# Nanobody design against a bacterial transcriptional regulator

The target is a transcriptional regulator from bacteria; the binder is a nanobody.

Target sequence: MGFVSKEKFAVEVGKRIKKYREEAGMSQEELAHKCEMYRTYIGHLENGRYSPSAYILMKIAKSLKTPIQNLYP

Starting nanobody: QVQLVESGGGLVQPGGSLRLSCAASGSISSFNAVGWYRQAPGEQRESVASMDSDGSTDYADSVKGRFTISRDNAKNTVALQMNSLKPEDTAVYYCHAERYTSSDYSAYWGQGTQVTVSS

Modelled complex:
Amino acid sequence: MGFVSKEKFAVEVGKRIKKYREEAGMSQEELAHKCEMYRTYIGHLENGRYSPSAYILMKIAKSLKTPIQNLYP
Amino acid sequence: QVQLVESGGGLVQPGGSLRLSCAASGSISSFNAVGWYRQAPGEQRESVASMDSDGSTDYADSVKGRFTISRDNAKNTVALQMNSLKPEDTAVYYCHAERYTSSDYSAYWGQGTQVTVSS
């Protein structure tokens, strides 16, 4: 069984970030503020343009109040 | 190494104006976003204003219409023009920048400059 590509991984992580952000009723700007990031970076992550580090995912998961495993495919 | 240095803070009366400036040791155009956060005593640090590499800006609702962020690539600075200042704007203001690639993310912070709005 092979590994998914980094590009497919980034897309799936981004979809999960968006899903849980919308379920929490947060705008991209609100999530970015809680993470001490700018909205544009959150948008790029959600669109699968970047693979966040484990640390970045931890900050996002904490800000969304969701277990970090929900953000991993 | 990236260093960000703020200047322009001070004491001002309500309704007054201040202009903060942030000088970067590296090229400011290399950042994906630059901007300002502030932190009042006993509070969490909050975003105030930001500008991305294509010039799009974002402002906190509490400062819209009163604060303007600008960038001068020739001088390698980012500035925050603060007009109609209120006591609730009293805080330490931090220059903040982001740089990211497909696999790496870095954030940079200045040391902060105090803004005090008091009669």

Every structure and every binding effect described here is computed, not measured.

1. The first mutant carries one edit in CDR3, Ser102Trp. It is a better predicted binder than the start and becomes the working design. The starting design has no reliable modelled pose, so what Ser102 did is unknown. Trp102 lies against the target's helical Lys6, Glu7 and Ala10 and its loop residues Arg49, Tyr50 and Ser51, with a backbone-to-backbone hydrogen bond to Ser51. A large aromatic side chain probably offers this surface far more contact than a small serine.

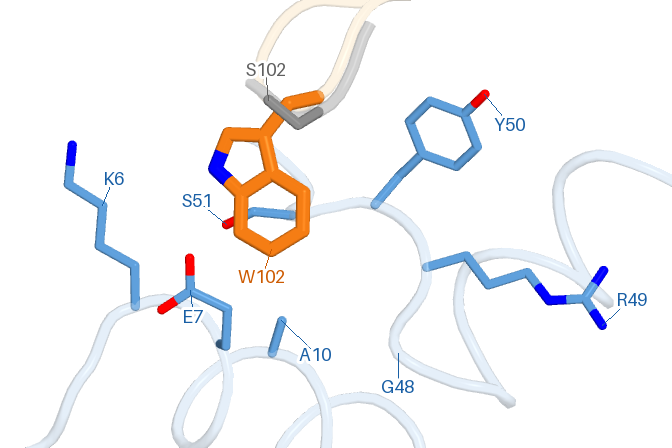
Close-up of Ser102Trp, with the old side chain in gray, the new one in orange and target residues, including Lys6, Glu7, Ala10 and Tyr50, in blue. Throughout, dashed lines are the polar contacts of just the one model drawn; only those that persist from model to model count as bonds in the text.

2. The next mutant combines Val34Met in CDR1 with Tyr105Phe in CDR3. The modelled interaction gets stronger, and both edits are kept. Residue 34 only grazes the target's Tyr38 before and after. Phe105 keeps Tyr105's contacts with the target's Met37, Tyr41 and Ile56; losing the hydroxyl may suit these largely nonpolar neighbors. Elsewhere, the binder's Asp52 gains a hydrogen bond to the target's Thr40, while Arg45 loses its salt bridge with the target's Glu36. The two edits' shares cannot be separated.

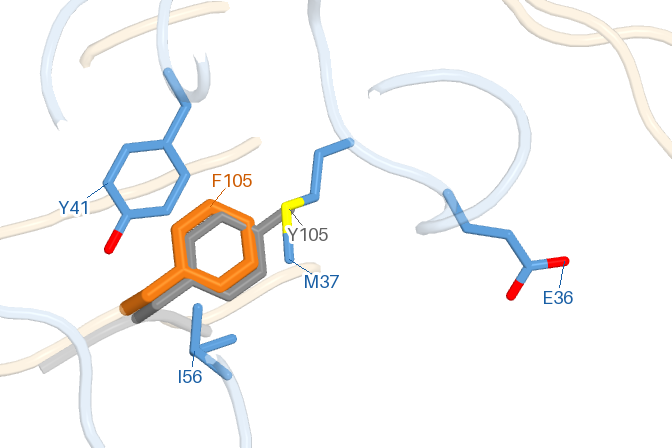
Close-up of Tyr105Phe beside the target's Glu36, Met37, Tyr41 and Ile56.

3. Three edits come together here: Ser50Asp and Asp58Pro in CDR2, and Glu98Gln in CDR3. This mutant ranks higher and replaces the working design. Ser50 touched only the target's Tyr38; Asp50 also reaches the helical His33, with a hydrogen bond. Asp58 had a salt bridge with the target's Arg39 but sat near the like-charged Glu29, on which Pro58 now rests. Gln98 keeps contact with Tyr38 but gives up Glu98's hydrogen bond to that residue's backbone and its contact with Met37. Relief of charge repulsion near Glu29 may contribute, though the edits are not isolated.

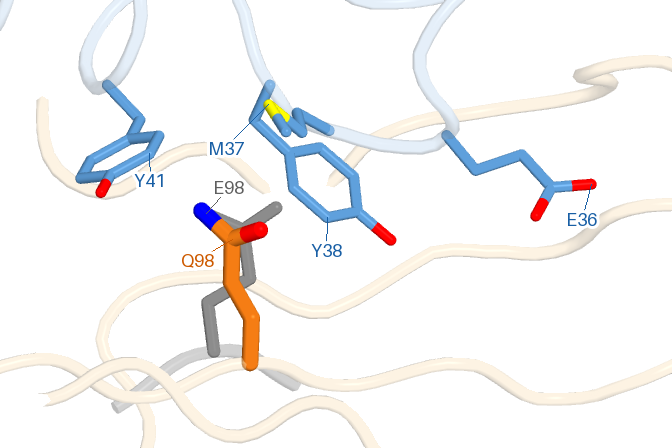
Close-up of Glu98Gln beside the target's Glu36, Met37, Tyr38 and Tyr41.

4. This mutant has Asp50Leu and Asp54Gln in CDR2 and Gln98Glu in CDR3. Predicted binding is far weaker, and the working design stays as it was. Asp50 hydrogen-bonds to the target's His33, Asp54 forms a salt bridge with Arg39 and lies against Thr40, and Gln98 rests on Tyr38. The mutant has no reliable pose, so its new contacts cannot be read. Leucine and glutamine both lack the negative charge of aspartate, a plausible reason for the drop, but the three edits share the result.

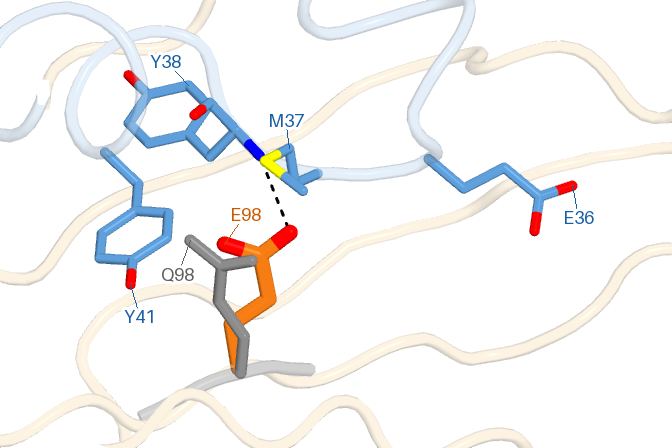
Close-up of Gln98Glu beside the target's Glu36, Met37, Tyr38 and Tyr41.

5. Two CDR3 positions change, Tyr100Trp and Phe105Ile. The result is a better predicted binder, and both edits enter the working design. Tyr100 contacts the target's helical Tyr41 and His44 and its loop residue Tyr50; Trp100 keeps all three and adds Tyr38 and Thr40. Ile105 holds on to Tyr41 and Ile56 and adds Met37. Tryptophan's larger aromatic surface probably helps, although the isoleucine may share the credit. The binder's Gln98 also gains a hydrogen bond to the backbone of the target's Glu36.

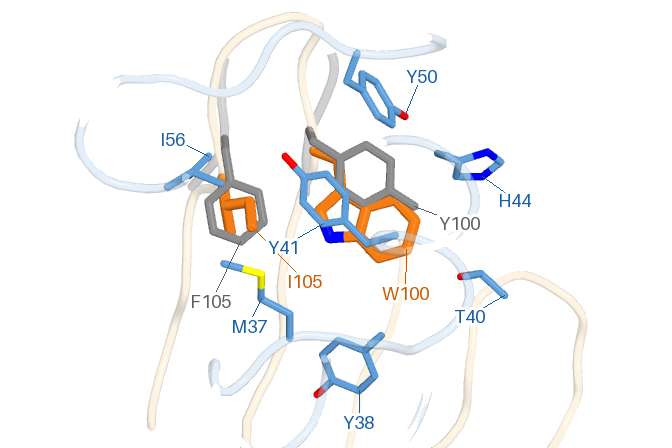
Close-up of Tyr100Trp and Phe105Ile beside target residues including Met37, Tyr38, Tyr41, His44 and Tyr50.

6. Asp52Tyr and Ser53Asp in CDR2 are joined by His96Arg in CDR3. The mutant ranks far lower and is set aside. Asp52 hydrogen-bonds to Thr40 and to the backbones of Arg39 and Thr40 on the target; Tyr52 still touches Tyr38 and Thr40 but makes none of those bonds. Asp53 keeps Ser53's hydrogen bond to Thr40 and adds one to His44. Arg96 loses His96's hydrogen bond and firm contact with Tyr38. Lost polar contacts at 52 and 96 plausibly outweigh the gain at 53.

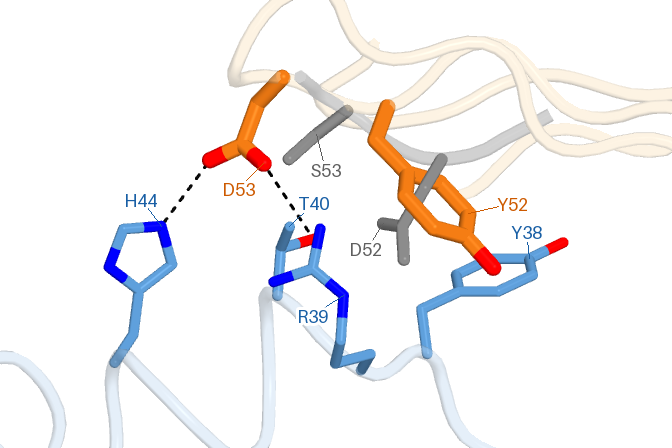
Close-up of Asp52Tyr and Ser53Asp beside the target's Tyr38, Arg39, Thr40 and His44.

7. The edits are Asp54Tyr and Pro58Arg in CDR2 and Thr101Ile in CDR3. The modelled interaction gets much weaker, so none is kept. In the working design, Asp54 pairs with the target's Arg39, Pro58 lies on Glu29, and Thr101 only brushes Tyr50. No dependable pose emerges for the mutant. Tyrosine cannot replace aspartate's charge opposite Arg39, which may matter; Arg58, opposite in charge to nearby Glu29, does not rescue the combination.

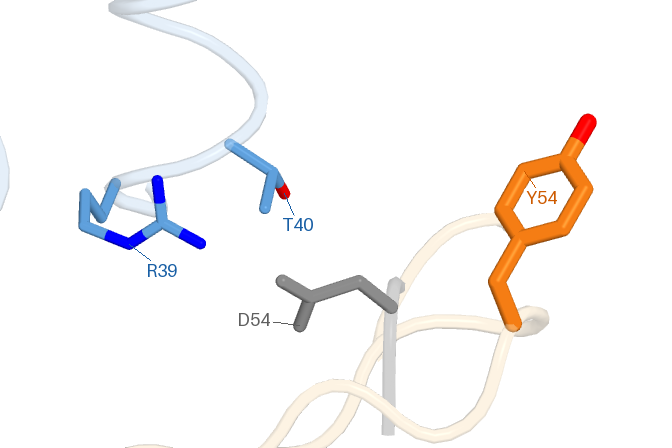
Close-up of Asp54Tyr beside the target's Arg39 and Thr40.

8. Neighboring CDR1 residues change in this mutant, Ala33Leu and Met34Arg. It is a far poorer predicted binder, and the working design is unchanged. Ala33 sits against the target's Tyr38, which Met34 hardly reaches. With no reliable pose for the mutant, the contacts cannot show what fails. Leucine's greater bulk beside Tyr38 is one possible cause, but the arginine's charge arrives at the same time.

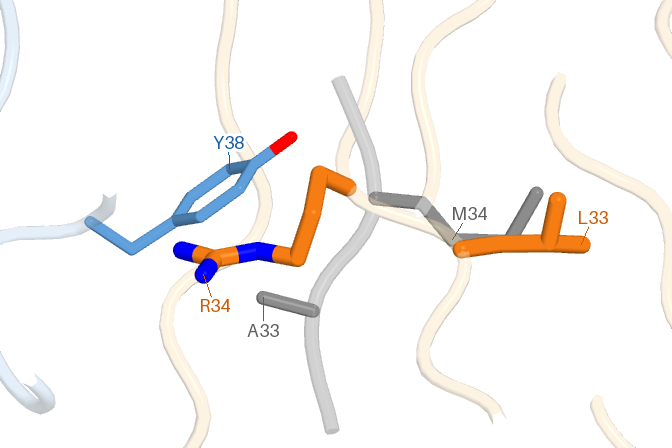
Close-up of Ala33Leu and Met34Arg beside the target's Tyr38, with the mutant laid onto the earlier design's pose.

9. CDR3 takes two edits, Trp100Phe and Asp104Arg. Predicted binding is far weaker, and neither edit is carried forward. Trp100 spans the target's Tyr38, Thr40, Tyr41, His44 and Tyr50; Phe100 retains only Tyr41 and Tyr50. Asp104 merely grazed Ser53 and Ile56, and Arg104 has no lasting contact with the target. The binder's Trp102 also loses Ala10, and Ile105 loses Met37. Phenylalanine's smaller aromatic surface probably accounts for part of the loss, with the arginine's share unknown.

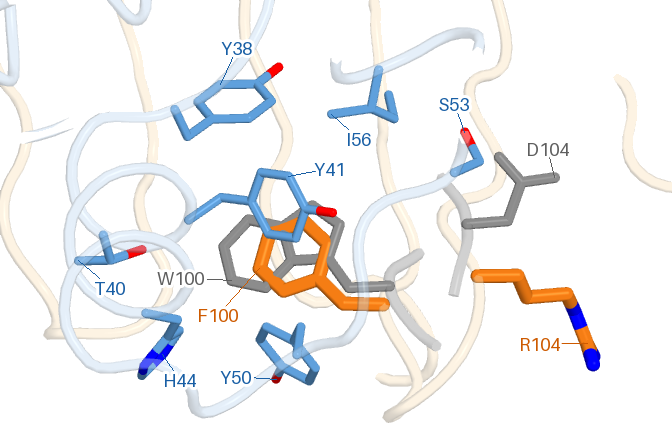
Close-up of Trp100Phe and Asp104Arg beside target residues including Tyr38, Thr40, Tyr41, His44 and Tyr50.

10. Here CDR2 receives Asp52Arg and Ser56Ile. The mutant ranks far lower, leaving the working design in place. Asp52 hydrogen-bonds to the target's Thr40 and to the backbones of Arg39 and Thr40, whereas Ser56 only skims Arg39. The mutant's pose is unreliable. Arginine puts a positive charge near the target's own Arg39, a likely source of repulsion, though Ser56Ile cannot be cleared.

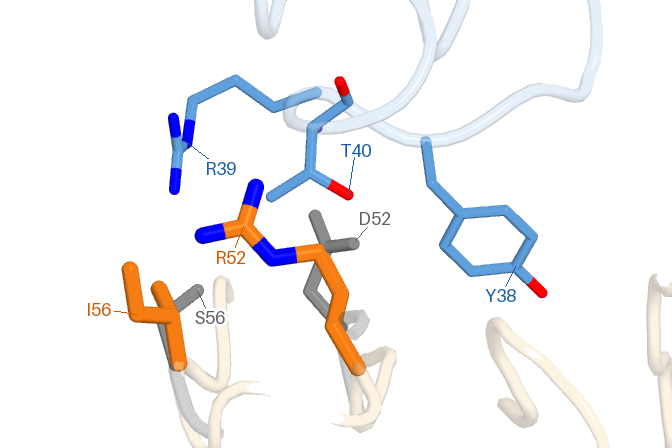
Close-up of Asp52Arg and Ser56Ile beside the target's Tyr38, Arg39 and Thr40, with the mutant laid onto the earlier design's pose.

11. Asp54Pro in CDR2 is paired with Thr101Met in CDR3. The modelled interaction gets weaker, and the working design stands. Pro54 has no steady contact with the target, so the salt bridge to Arg39 and the contact with Thr40 both disappear. The binder's Ser53 also loses its hydrogen bond to Thr40. Residue 101 grazes Tyr50 either way. Proline's lack of charge offers a reasonable explanation.

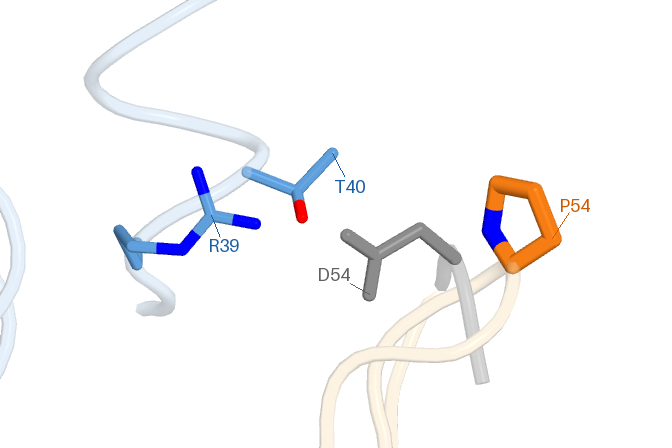
Close-up of Asp54Pro beside the target's Arg39 and Thr40.

12. This mutant combines Asp54Glu and Pro58Ile in CDR2 with Asp104Gly in CDR3. It is a far poorer predicted binder, and its edits are dropped. Asp54 has its salt bridge with the target's Arg39, Pro58 its contact with Glu29, and Asp104 only light touches on Ser53 and Ile56. Glutamate preserves the charge at 54, so charge loss there cannot be the explanation. Without a reliable pose, the contacts leave the cause open.

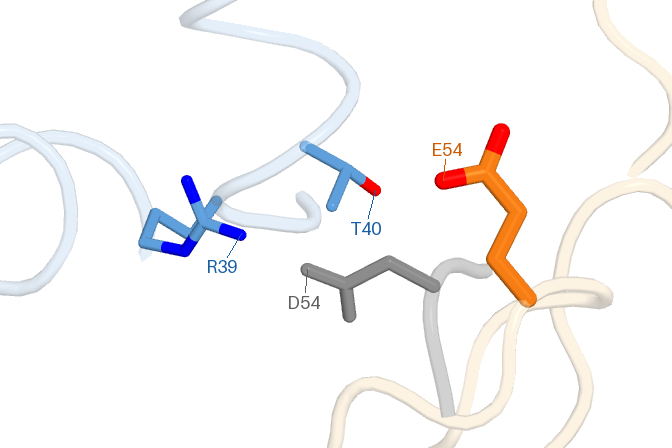
Close-up of Asp54Glu beside the target's Arg39 and Thr40.

13. Two CDR2 aspartates are replaced through Asp50Gly and Asp52Tyr. Predicted binding becomes far weaker, and the working design remains. Asp50 hydrogen-bonds to the target's His33 and rests on Tyr38; Asp52 bonds to Thr40 and to the backbones of Arg39 and Thr40. The mutant lacks a trustworthy pose. Glycine has no side chain with which to replace Asp50's contacts, a probable contributor alongside the change at 52.

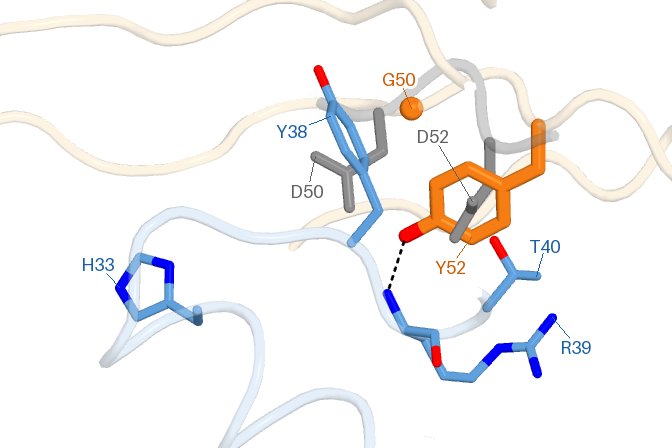
Close-up of Asp50Gly and Asp52Tyr beside the target's His33, Tyr38, Arg39 and Thr40.

14. Asp52Gln in CDR2 accompanies Ile105Val in CDR3. The mutant ranks lower and is not adopted. Gln52 preserves Asp52's hydrogen bonds to the target and adds contact with Arg39's side of the surface. Val105 keeps Tyr41 and Ile56 but loses Met37, which the binder's Gln98 now touches. A backbone-to-backbone hydrogen bond between the binder's Ser103 and the target's Ser53 also disappears. Valine's smaller nonpolar side chain may explain some of the decline, but the contacts do not settle it.

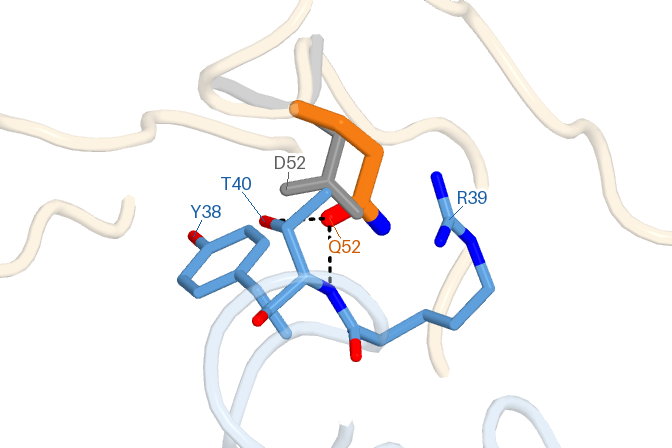
Close-up of Asp52Gln beside the target's Tyr38, Arg39 and Thr40.

15. The edits are Asp52Asn in CDR2 and Ser103His in CDR3. Predicted binding is essentially unchanged, and the working design is retained. Asn52 keeps the hydrogen bond to Arg39's backbone and the contact with Thr40, but loses the bonds to Thr40 and the contact with Tyr38. His103 keeps the backbone pairing with the target's Ser53 and adds a hydrogen bond to Ser51's backbone. Polar contacts gained and lost may roughly balance.

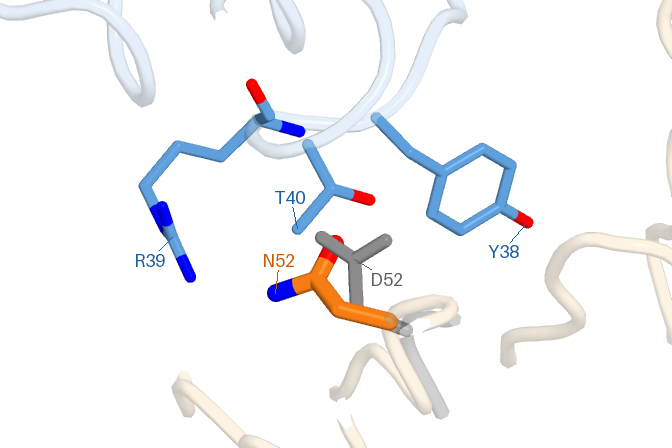
Close-up of Asp52Asn beside the target's Tyr38, Arg39 and Thr40.

16. CDR1 changes at two adjacent positions, Ala33Phe and Met34Phe. The modelled interaction gets much weaker, and both edits are discarded. Ala33 is a small residue against the target's Tyr38, while Met34 barely meets it. The mutant has no reliable pose to compare. Phenylalanine's bulk at 33 may be hard to accommodate, but the paired edit keeps this uncertain.

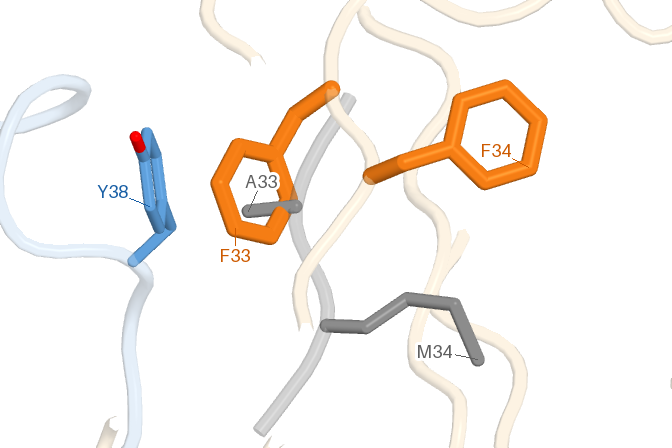
Close-up of Ala33Phe and Met34Phe beside the target's Tyr38.

17. This mutant carries Asp50Ile in CDR2 with Ser103Gly and Ile105Val in CDR3. It ranks far lower, so the working design stays. Ile50 still rests on the target's Tyr38 but loses the hydrogen bond to His33. Gly103 only grazes the loop at Ser51, Pro52 and Ser53, without Ser103's backbone bond to Ser53, and Val105 loses Met37. Isoleucine's nonpolar side chain cannot replace aspartate's hydrogen bond, a likely part of the loss.

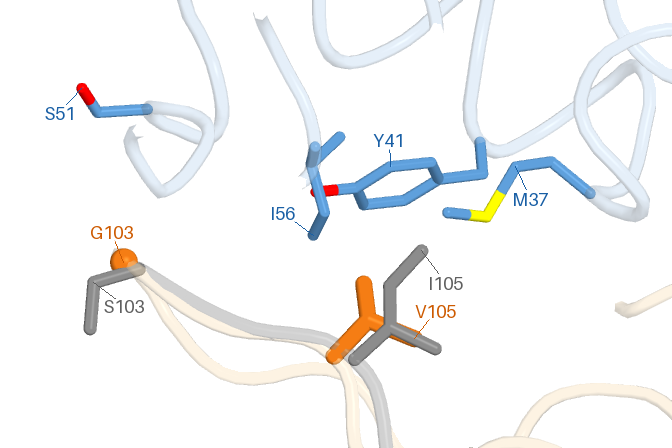
Close-up of Ser103Gly and Ile105Val beside the target's Met37, Tyr41, Ser51 and Ile56.

The best design overall is the one formed by the fifth mutant, which ranks far higher than the start.

Final nanobody: QVQLVESGGGLVQPGGSLRLSCAASGSISSFNAMGWYRQAPGEQRESVADMDSDGSTPYADSVKGRFTISRDNAKNTVALQMNSLKPEDTAVYYCHAQRWTWSDISAYWGQGTQVTVSS

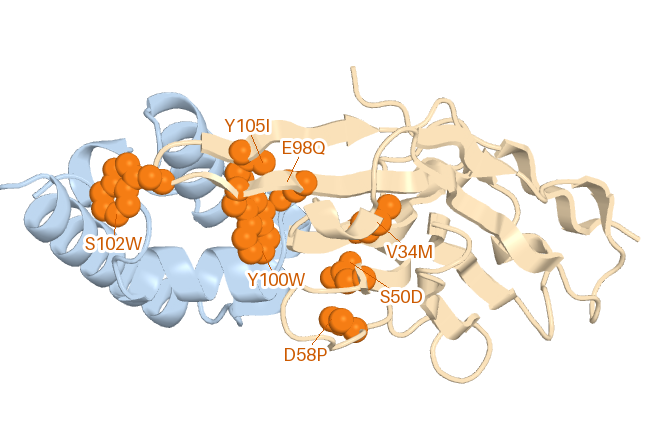
The whole final complex, with the target in pale blue, the binder in pale orange and the side chains that differ from the start as orange spheres.

**What this target wants from a binder**

The predictions favor broad aromatic side chains at two CDR3 positions. Trp102 covers the target's Lys6, Glu7, Ala10 and Tyr50 region, and its edit is the only one tested alone. Trp100 spans Tyr38 to His44 and Tyr50; phenylalanine there keeps less contact. At 105, a nonpolar side chain that reaches Met37, Tyr41 and Ile56 looks best, with isoleucine ahead of valine, though valine was only tried alongside other edits.

CDR2 calls for polar and acidic residues. Asp50 serves His33, and leucine, glycine and isoleucine all appear in much poorer predicted binders. Asp54 faces Arg39, and none of its replacements, even glutamate, appears in a mutant that holds its rank. Position 52 is more tolerant: asparagine accompanies an unchanged result and glutamine a modest decline, while tyrosine and arginine accompany large losses. Pro58 is worth keeping near Glu29, but its replacements always came with changes at 54.

Small Ala33 beside Tyr38 is also best left alone, since both larger replacements fare badly, each with an edit at 34. Gln98 looks preferable to glutamate near the target's Glu36, again without an isolated test. What to avoid, then, is bulk at 33, lost polar contacts at 50, positive charge at 52 and shrinking the aromatic surface at 100.